# Mutating an antibody Fv against a DUF6984 family protein

The target was a DUF6984 family protein from Aureibaculum: MKPIRDLTKEEIELTTYLLSLIPEFDVEIPKKAWTMDDEEMGSISFDLEGKAEFGEVLIQAEYEDTDGVTVLITLTEDKGGNLFELDFWKTDFTKLIEYPKPEKINQENDNN

The starting Fv, numbered sequentially along each chain: VH: DVQLQESGPSLVKPSQTLSLTCSVTGDSVSRGYWSWIRKFPGNRLEYMGYVDYDGDTYYNPSLKSRISITRDTSKNQYYLDLNSVTTEDTATYYCANSNLDYWGQGTLVTVSA VL: DIVLTQSPATLSVTPGNSVSLSCRASQSVDPGFHWYQQKSHESPRLLIKYLRMRASGIPSRFSGSGSGTDFTLSINSVETEDFGMYFCQQALGFPYTFGGGTKLEIK

In silico complex, binder last:
Amino acid sequence: MKPIRDLTKEEIELTTYLLSLIPEFDVEIPKKAWTMDDEEMGSISFDLEGKAEFGEVLIQAEYEDTDGVTVLITLTEDKGGNLFELDFWKTDFTKLIEYPKPEKINQENDNN
Amino acid sequence: DVQLQESGPSLVKPSQTLSLTCSVTGDSVSRGYWSWIRKFPGNRLEYMGYVDYDGDTYYNPSLKSRISITRDTSKNQYYLDLNSVTTEDTATYYCANSNLDYWGQGTLVTVSA
Amino acid sequence: DIVLTQSPATLSVTPGNSVSLSCRASQSVDPGFHWYQQKSHESPRLLIKYLRMRASGIPSRFSGSGSGTDFTLSINSVETEDFGMYFCQQALGFPYTFGGGTKLEIK
């Protein structure tokens, strides 16, 4: 059974920021998510019932954690156009030390 | 900007130890992880291993008993030692940062009697 | 080790035309998949990181696509400075591995 919870303030801020970078994407941020089992990298799923299918990547961005290791952030949508996952991949596979604030995000995106 | 530069001998005799230095500016070797990569004649690239921010090392199993990667945080340098070399270790050796977006210029090391 | 197979080994193109380079992985490497360019007497240059994210300073004519095990580097309207070697690389499973390369040459 998934441990469904409210989004944290930091998760809301980050998701809001990432969505602001996507032209004409107008999707309401869900109030609830569950923390994925990803070795404490901080990924969350908006698929509360586990029935949605991955649709496409909306945006990718990266930041440097306090240990100097790069973290890839991927925001995705399901096939119905709803937010699917906010994924964190720390490139040495260790846990996240510092959750990113928007000012730390580096983004280069050519799908705009 | 991060800059990396390899230094060391260009010629090493078989059975000896190949030793290279990577000097880093614009970032600290105490952060992230720092790689050694080599390119053989014929354009084959091999990822050799890395040393991380804690000083832990991770080596390609093909090299594990022969390779040592170390660092000196006070000099902002890290090092490659490859023991018991043969002519098959002739390659251009590169140092690079964790994301492989900054590389040294490469140094050709020839292993020959 | 995760094997990356690049095809074709050599690709001849007239400047101004578009090309696609293929890389196939022996298992899924998403999202730890990258593309590099290497010109003669130069170090490798990161082009595309994490399947599709262009590295800093890379022209928009370069794009990456694919998922799972099948990946493509596309170069729209090839320019004379684009000729050289192209390598794919995975950084999802240690040891990290590179493809055998595709040489892009003038037709």
């Amino acid at each position: 059974m998934k441990p469904i919870r409210d989004l944290t303030k930091e998760e809301i801020e980050l998701t809001t920021y990432l969505l602001s970078l996507i032209p004409e994407f107008d999707v309401e941020i869900p109030k609830k998510a569950w923390t994925m089992d990803d070795e404490e990298m901080g990924s969350i799923s908006f698929d509360l019932e586990g029935k949605a299918e991955f649709g496409e990547v909306l945006i990718q961005a990266e930041y440097e954690d306090t240990d100097g290791v790069t973290v890839l952030i991927t925001l995705t949508e399901d096939k119905g156009g709803n937010l699917f996952e906010l994924d964190f991949w720390k490139t040495d596979f260790t846990k996240l030390i510092e959750y990113p604030k928007p000012e730390k995000i580096n983004q280069e995106n050519d799908n705009n | 900007d991060v800059q990396l530069q390899e230094s060391g001998p260009s010629l090493v005799k078989p059975s000896q130890t190949l030793s290279l230095t990577c000097s880093v500016t614009g970032d600290s070797v105490s952060r992230g992880y720092w790689s050694w990569i080599r390119k053989f004649p014929g354009n084959r690239l091999e990822y050799m291993g890395y040393v991380d921010y804690d000083g832990d090392t991770y080596y390609n199993p093909s090299l594990k008993s022969r390779i040592s990667i170390t660092r000196d945080t006070s000099k902002n340098q890290y090092y490659l030692d490859l023991n018991s070399v043969t002519t098959e270790d002739t390659a251009t050796y590169y140092c690079a940062n964790s994301n492989l977006d900054y590389w040294g210029q490469g140094t050709l090391v020839t292993v020959s009697a | 080790d995760i094997v990356l197979t690049q095809s074709p080994a050599t690709l001849s193109v007239t400047p101004g035309n578009s090309v696609s380079l293929s890389c196939r992985a022996s298992q899924s490497v998403d999202p730890g998949f990258h593309w590099y360019q290497q010109k003669s007497h130069e170090s490798p240059r990161l082009l595309i990181k994490y399947l599709r994210m262009r590295a800093s300073g890379i022209p928009s004519r370069f794009s990456g696509s694919g998922s799972g095990t099948d990946f493509t580097l596309s170069i729209n309207s090839v320019e004379t400075e684009d000729f050289g070697m192209y390598f794919c690389q995975q950084a999802l499973g240690f040891p990290y591995t590179f493809g055998g390369g595709t040489k892009l040459e003038i037709k």

All structures and outcomes came from comparing computed models, and none was measured.

## The heavy-chain loops and light-chain partners

The first mutant was VH Y33T + VL R54A. VH Y33 had grazed target V69, T91 and D92, while VL R54 had formed a salt bridge with target D110. Predicted binding dropped sharply. The Fv could not be placed reliably, and either the lost ring or the lost charge may have been responsible.

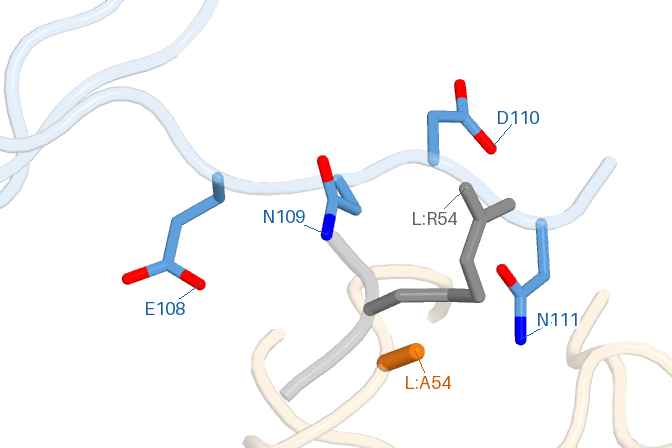
VL R54A near target E108 to N111, with the old side chain gray, the new one orange and target residues blue. Each close-up shows one of several predicted models, with close polar atoms joined by dashes; the text counts only contacts that most of the models share.

VH N99L + VL L92D changed an asparagine hydrogen-bonded to target T70 and a leucine resting against target W89 and F93. The model expected binding to fall steeply. No dependable complex emerged. Leucine's side chain cannot hydrogen-bond, and aspartate is costly to bury against aromatic rings, so both mutations were suspects.

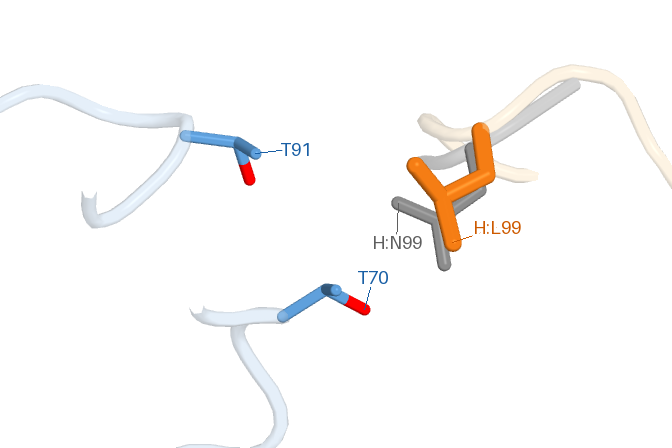
VH N99L, laid onto the earlier design's pose, near target T70 and T91.

VH G32L + VH Y33W altered the glycine whose backbone bonded to that of target D67, and the tyrosine skimming target V69, T91 and D92. This was a probable large impairment. The binding geometry was uncertain, but the added bulk may have crowded a close approach between backbones.

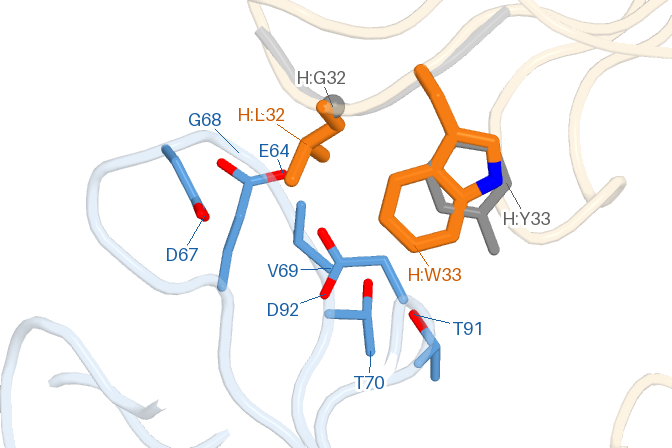
VH G32L + VH Y33W, laid onto the earlier design's pose, near target D67, V69, T91 and D92.

In VH G32K + VL A55V + VL L92I, the glycine had bonded to target D67, the alanine had lacked a steady partner, and the leucine had met target W89 and F93. The modelled hold became far looser. Without a trustworthy pose the cause stayed open, although crowding at VH 32 again fitted.

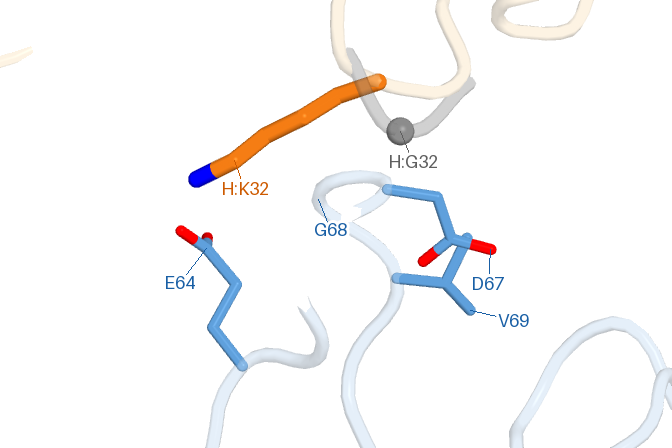
VH G32K, laid onto the earlier design's pose, near target E64 and D67 to V69.

## The target's tail and aromatic patch

VL D30S + VL S56R replaced an aspartate with no lasting contact and a serine just reaching target E108. Next to the running best, this mutant was predicted to bind better, and both mutations were carried forward. VL R56 lay against target E108 in a salt bridge, while VL S30 stayed unengaged. VL K49 gained a hydrogen bond to target N109 and VL R54 a backbone bond to target D110, though VL M53 left target A61. The new bridge plausibly helped, as might removing a negative charge when facing an acidic target.

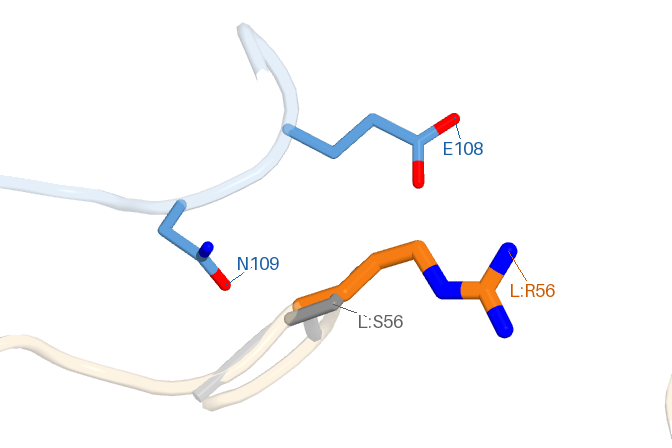
VL S56R beside target E108 and N109.

VL L92M + VL Y96F changed a leucine lying on target W89 and a tyrosine brushing target T91. The computed call was better, making this the running best. VL M92 still met target W89, and VL F96 had no steady partner, so the contacts did not explain the gain.

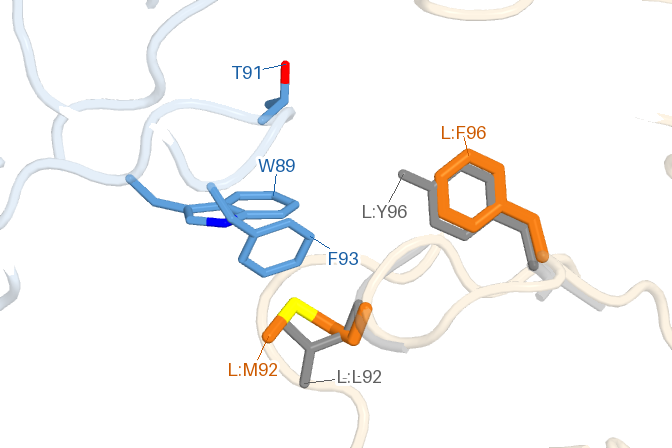
VL L92M + VL Y96F near target W89, T91 and F93.

## The acidic loops and nearby contacts

Next came VH R31I + VL R56S + VL M92A. VH R31 had salt-bridged target E64, bonded to the T66 backbone and touched G68. VL R56 had engaged target E108 and N109, and VL M92 target W89. Predicted binding dropped. VH I31 rested on target D67 and G68, VL S56 hydrogen-bonded to target E108, and VL A92 hardly reached target W89 and F93. Losing the salt bridges probably outweighed new contacts from VL Y50 to target T91 and VL F96 to target F93.

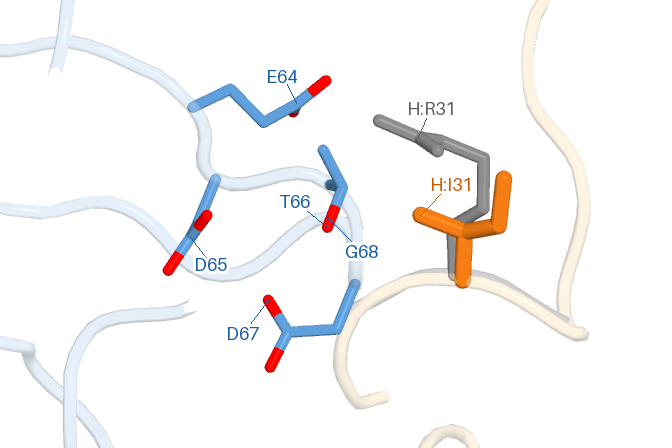
VH R31I beside target E64 to G68.

VH G32Q + VL R56K changed the glycine bonded to target D67 and the arginine engaging target E108 and N109. Binding was expected to fall a long way, and the model found no convincing placement. Since lysine preserved the charge, suspicion leaned toward the loss of glycine, though it was never tested alone.

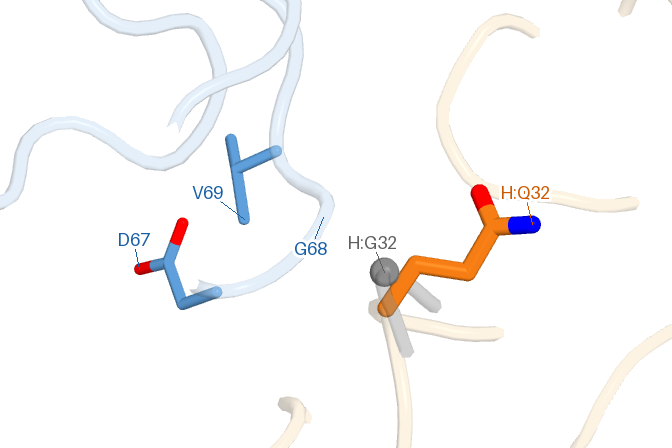
VH G32Q beside target D67, G68 and V69.

In VL R54G + VL A91M + VL M92I, the arginine had shared a backbone bond with target D110, the alanine had grazed target W89 and F93, and the methionine had leaned on W89. The prediction was a large impairment. VL G54 lost steady contact, while VL M91 and I92 kept their predecessors' partners. Glycine's flexibility may have loosened the loop: even a backbone bond can depend on the side chain.

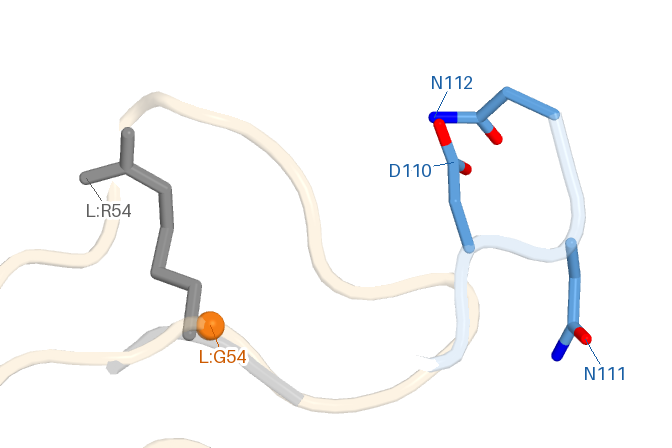
VL R54G near target D110, N111 and N112.

VH D52N + VH Y53H + VL M92F replaced an unengaged aspartate, a tyrosine against target D67 and V69, and a methionine against target W89. The modelled hold tightened, and this became the running best. VH H53 both touched and hydrogen-bonded to target D67, VH N52 remained free, and VL F92 only skimmed target W89 and F93. Elsewhere, VH Y33 settled onto target V69 and VL F96 onto target F93. The new bond and reduced negative charge may both have suited this acidic surface, but their shares were not separated.

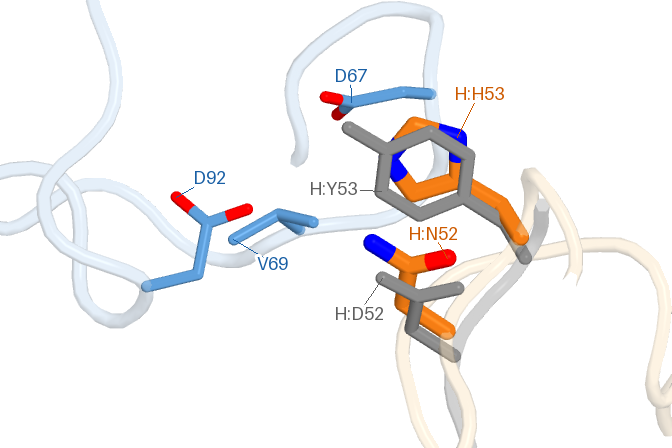
VH D52N + VH Y53H near target D67, V69 and D92.

## Around VL CDR-L2 and the target's strands

VL K49Q + VL R54Y + VL G93I followed. VL K49 had salt-bridged target E62 and touched N109, VL R54 had bridged target D110 and bonded to the D110 and N112 backbones, and VL G93 had brushed target F93. Against the running best, the mutant was predicted to bind far worse. VL Q49 and I93 made no steady contact, while VL Y54 met target N109 and N111. VL Y50 traded target E62 for a backbone bond to Q60, VL M53 gained target A61 and E62, and VH Y33 left target V69. These rearrangements apparently could not replace the charge pairing.

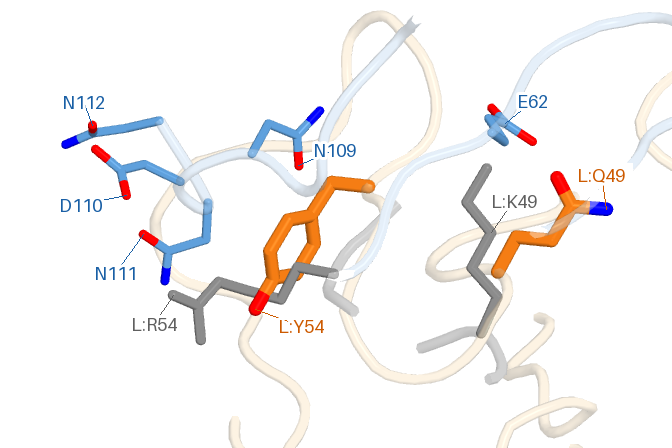
VL K49Q + VL R54Y near target E62 and N109 to N112.

VL Y50E + VL F92E replaced a tyrosine that hydrogen-bonded to target E62 and lay against E62, L72 and W89, and a phenylalanine grazing target W89 and F93. The computed call was far worse, with no reliable arrangement of the complex. Glutamates probably suited neither the hydrophobic patch nor its acidic surroundings.

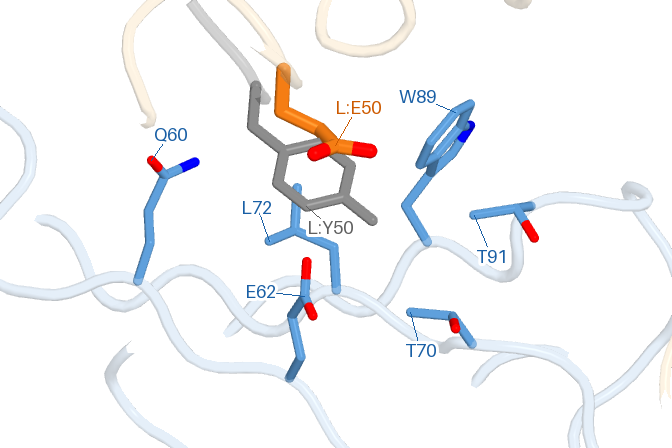
VL Y50E near target E62, L72 and W89.

VL M53L + VL F92L changed a methionine against target Q60 and N109, and the phenylalanine skimming target W89 and F93. Predicted binding declined. VL L53 touched target N109 and N111, VL L92 rested on target W89, and VH Y33 lost target V69. Branched leucine may have lacked methionine's reach toward target Q60, though either mutation could have contributed.

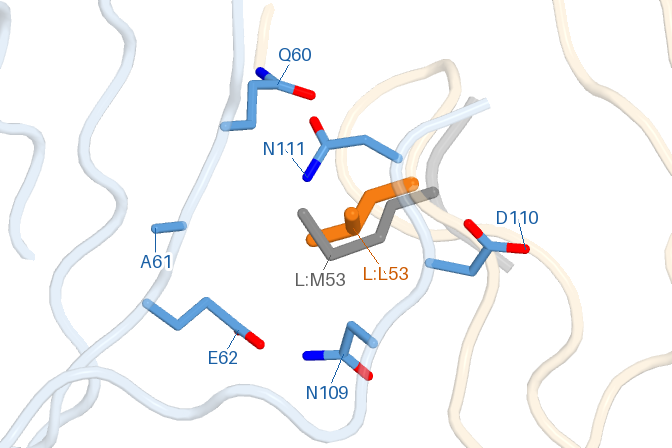
VL M53L near target Q60, N109 and N111.

In VH Y33R + VL Y50F + VL F92I, VH Y33 had contacted target V69 and D92, VL Y50 target E62, L72 and W89, and VL F92, lightly, target W89 and F93. The model expected binding to fall sharply. VH R33 bonded to the target T91 backbone, and VH N52 and H53 to target D92. VL F50 lay on target T70, L72, W89 and T91, and VL I92 on target W89. The likely costs included the missing hydroxyl bond to target E62 and tail contacts lost by VL K49, M53 and R54.

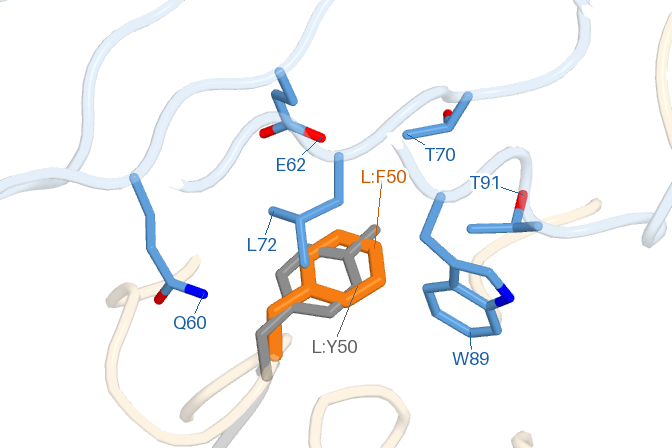
VL Y50F near target E62, T70, L72, W89 and T91.

VH Y33H + VL Y50F changed the same tyrosines, the first against target V69 and D92, the second against target E62, L72 and W89. This was a probable impairment. VH H33 only brushed target D92, and VL F50 touched target L72, W89 and T91 without E62. VH H53 lost its bond to target D67, and VL K49 and M53 left target N109. Either tyrosine may have helped position neighbouring contacts.

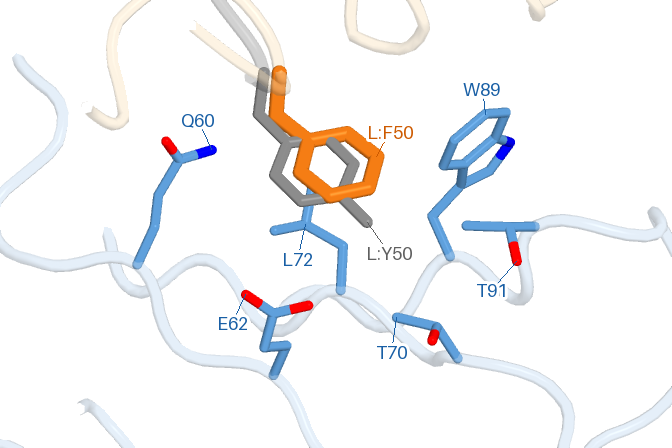
VL Y50F among target Q60, E62, L72, W89 and T91.

## The whole interface

The overall best carried VH D52N + VH Y53H + VL D30S + VL S56R + VL L92F + VL Y96F. It was predicted to bind far better than the start, with a confidently modelled interface.

Its sequence: VH: DVQLQESGPSLVKPSQTLSLTCSVTGDSVSRGYWSWIRKFPGNRLEYMGYVNHDGDTYYNPSLKSRISITRDTSKNQYYLDLNSVTTEDTATYYCANSNLDYWGQGTLVTVSA VL: DIVLTQSPATLSVTPGNSVSLSCRASQSVSPGFHWYQQKSHESPRLLIKYLRMRARGIPSRFSGSGSGTDFTLSINSVETEDFGMYFCQQAFGFPFTFGGGTKLEIK

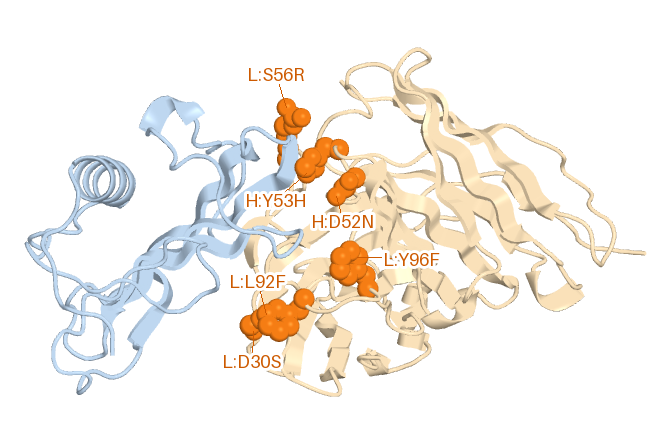
The final complex, with the target pale blue, the binder pale orange and side chains that differ from the start as orange spheres.

Because mutations always came in groups, each position's preference was an inference. The predictions favored positive side chains opposite the target's acids: VH R31 at E64, VL K49 at E62, VL R54 at D110 and VL R56 at E108. They favored glycine at VH 32 and hydrogen-bonding histidine at VH 53 beside target D67, with polar VH N99 at target T70.

On the hydrophobic surfaces they favored aromatic VH Y33 at target V69, VL F96 at target F93, and VL Y50 alongside the unvaried VL P31 at target L72 and W89, with the tyrosine also bonding to target E62. Flexible VL M53 spanned target Q60 and N109, and methionine or phenylalanine at VL 92 accompanied gains. The predictions argued against enlarging VH G32, removing the salt bridges, replacing either tyrosine, or putting acids at VL 50 or 92.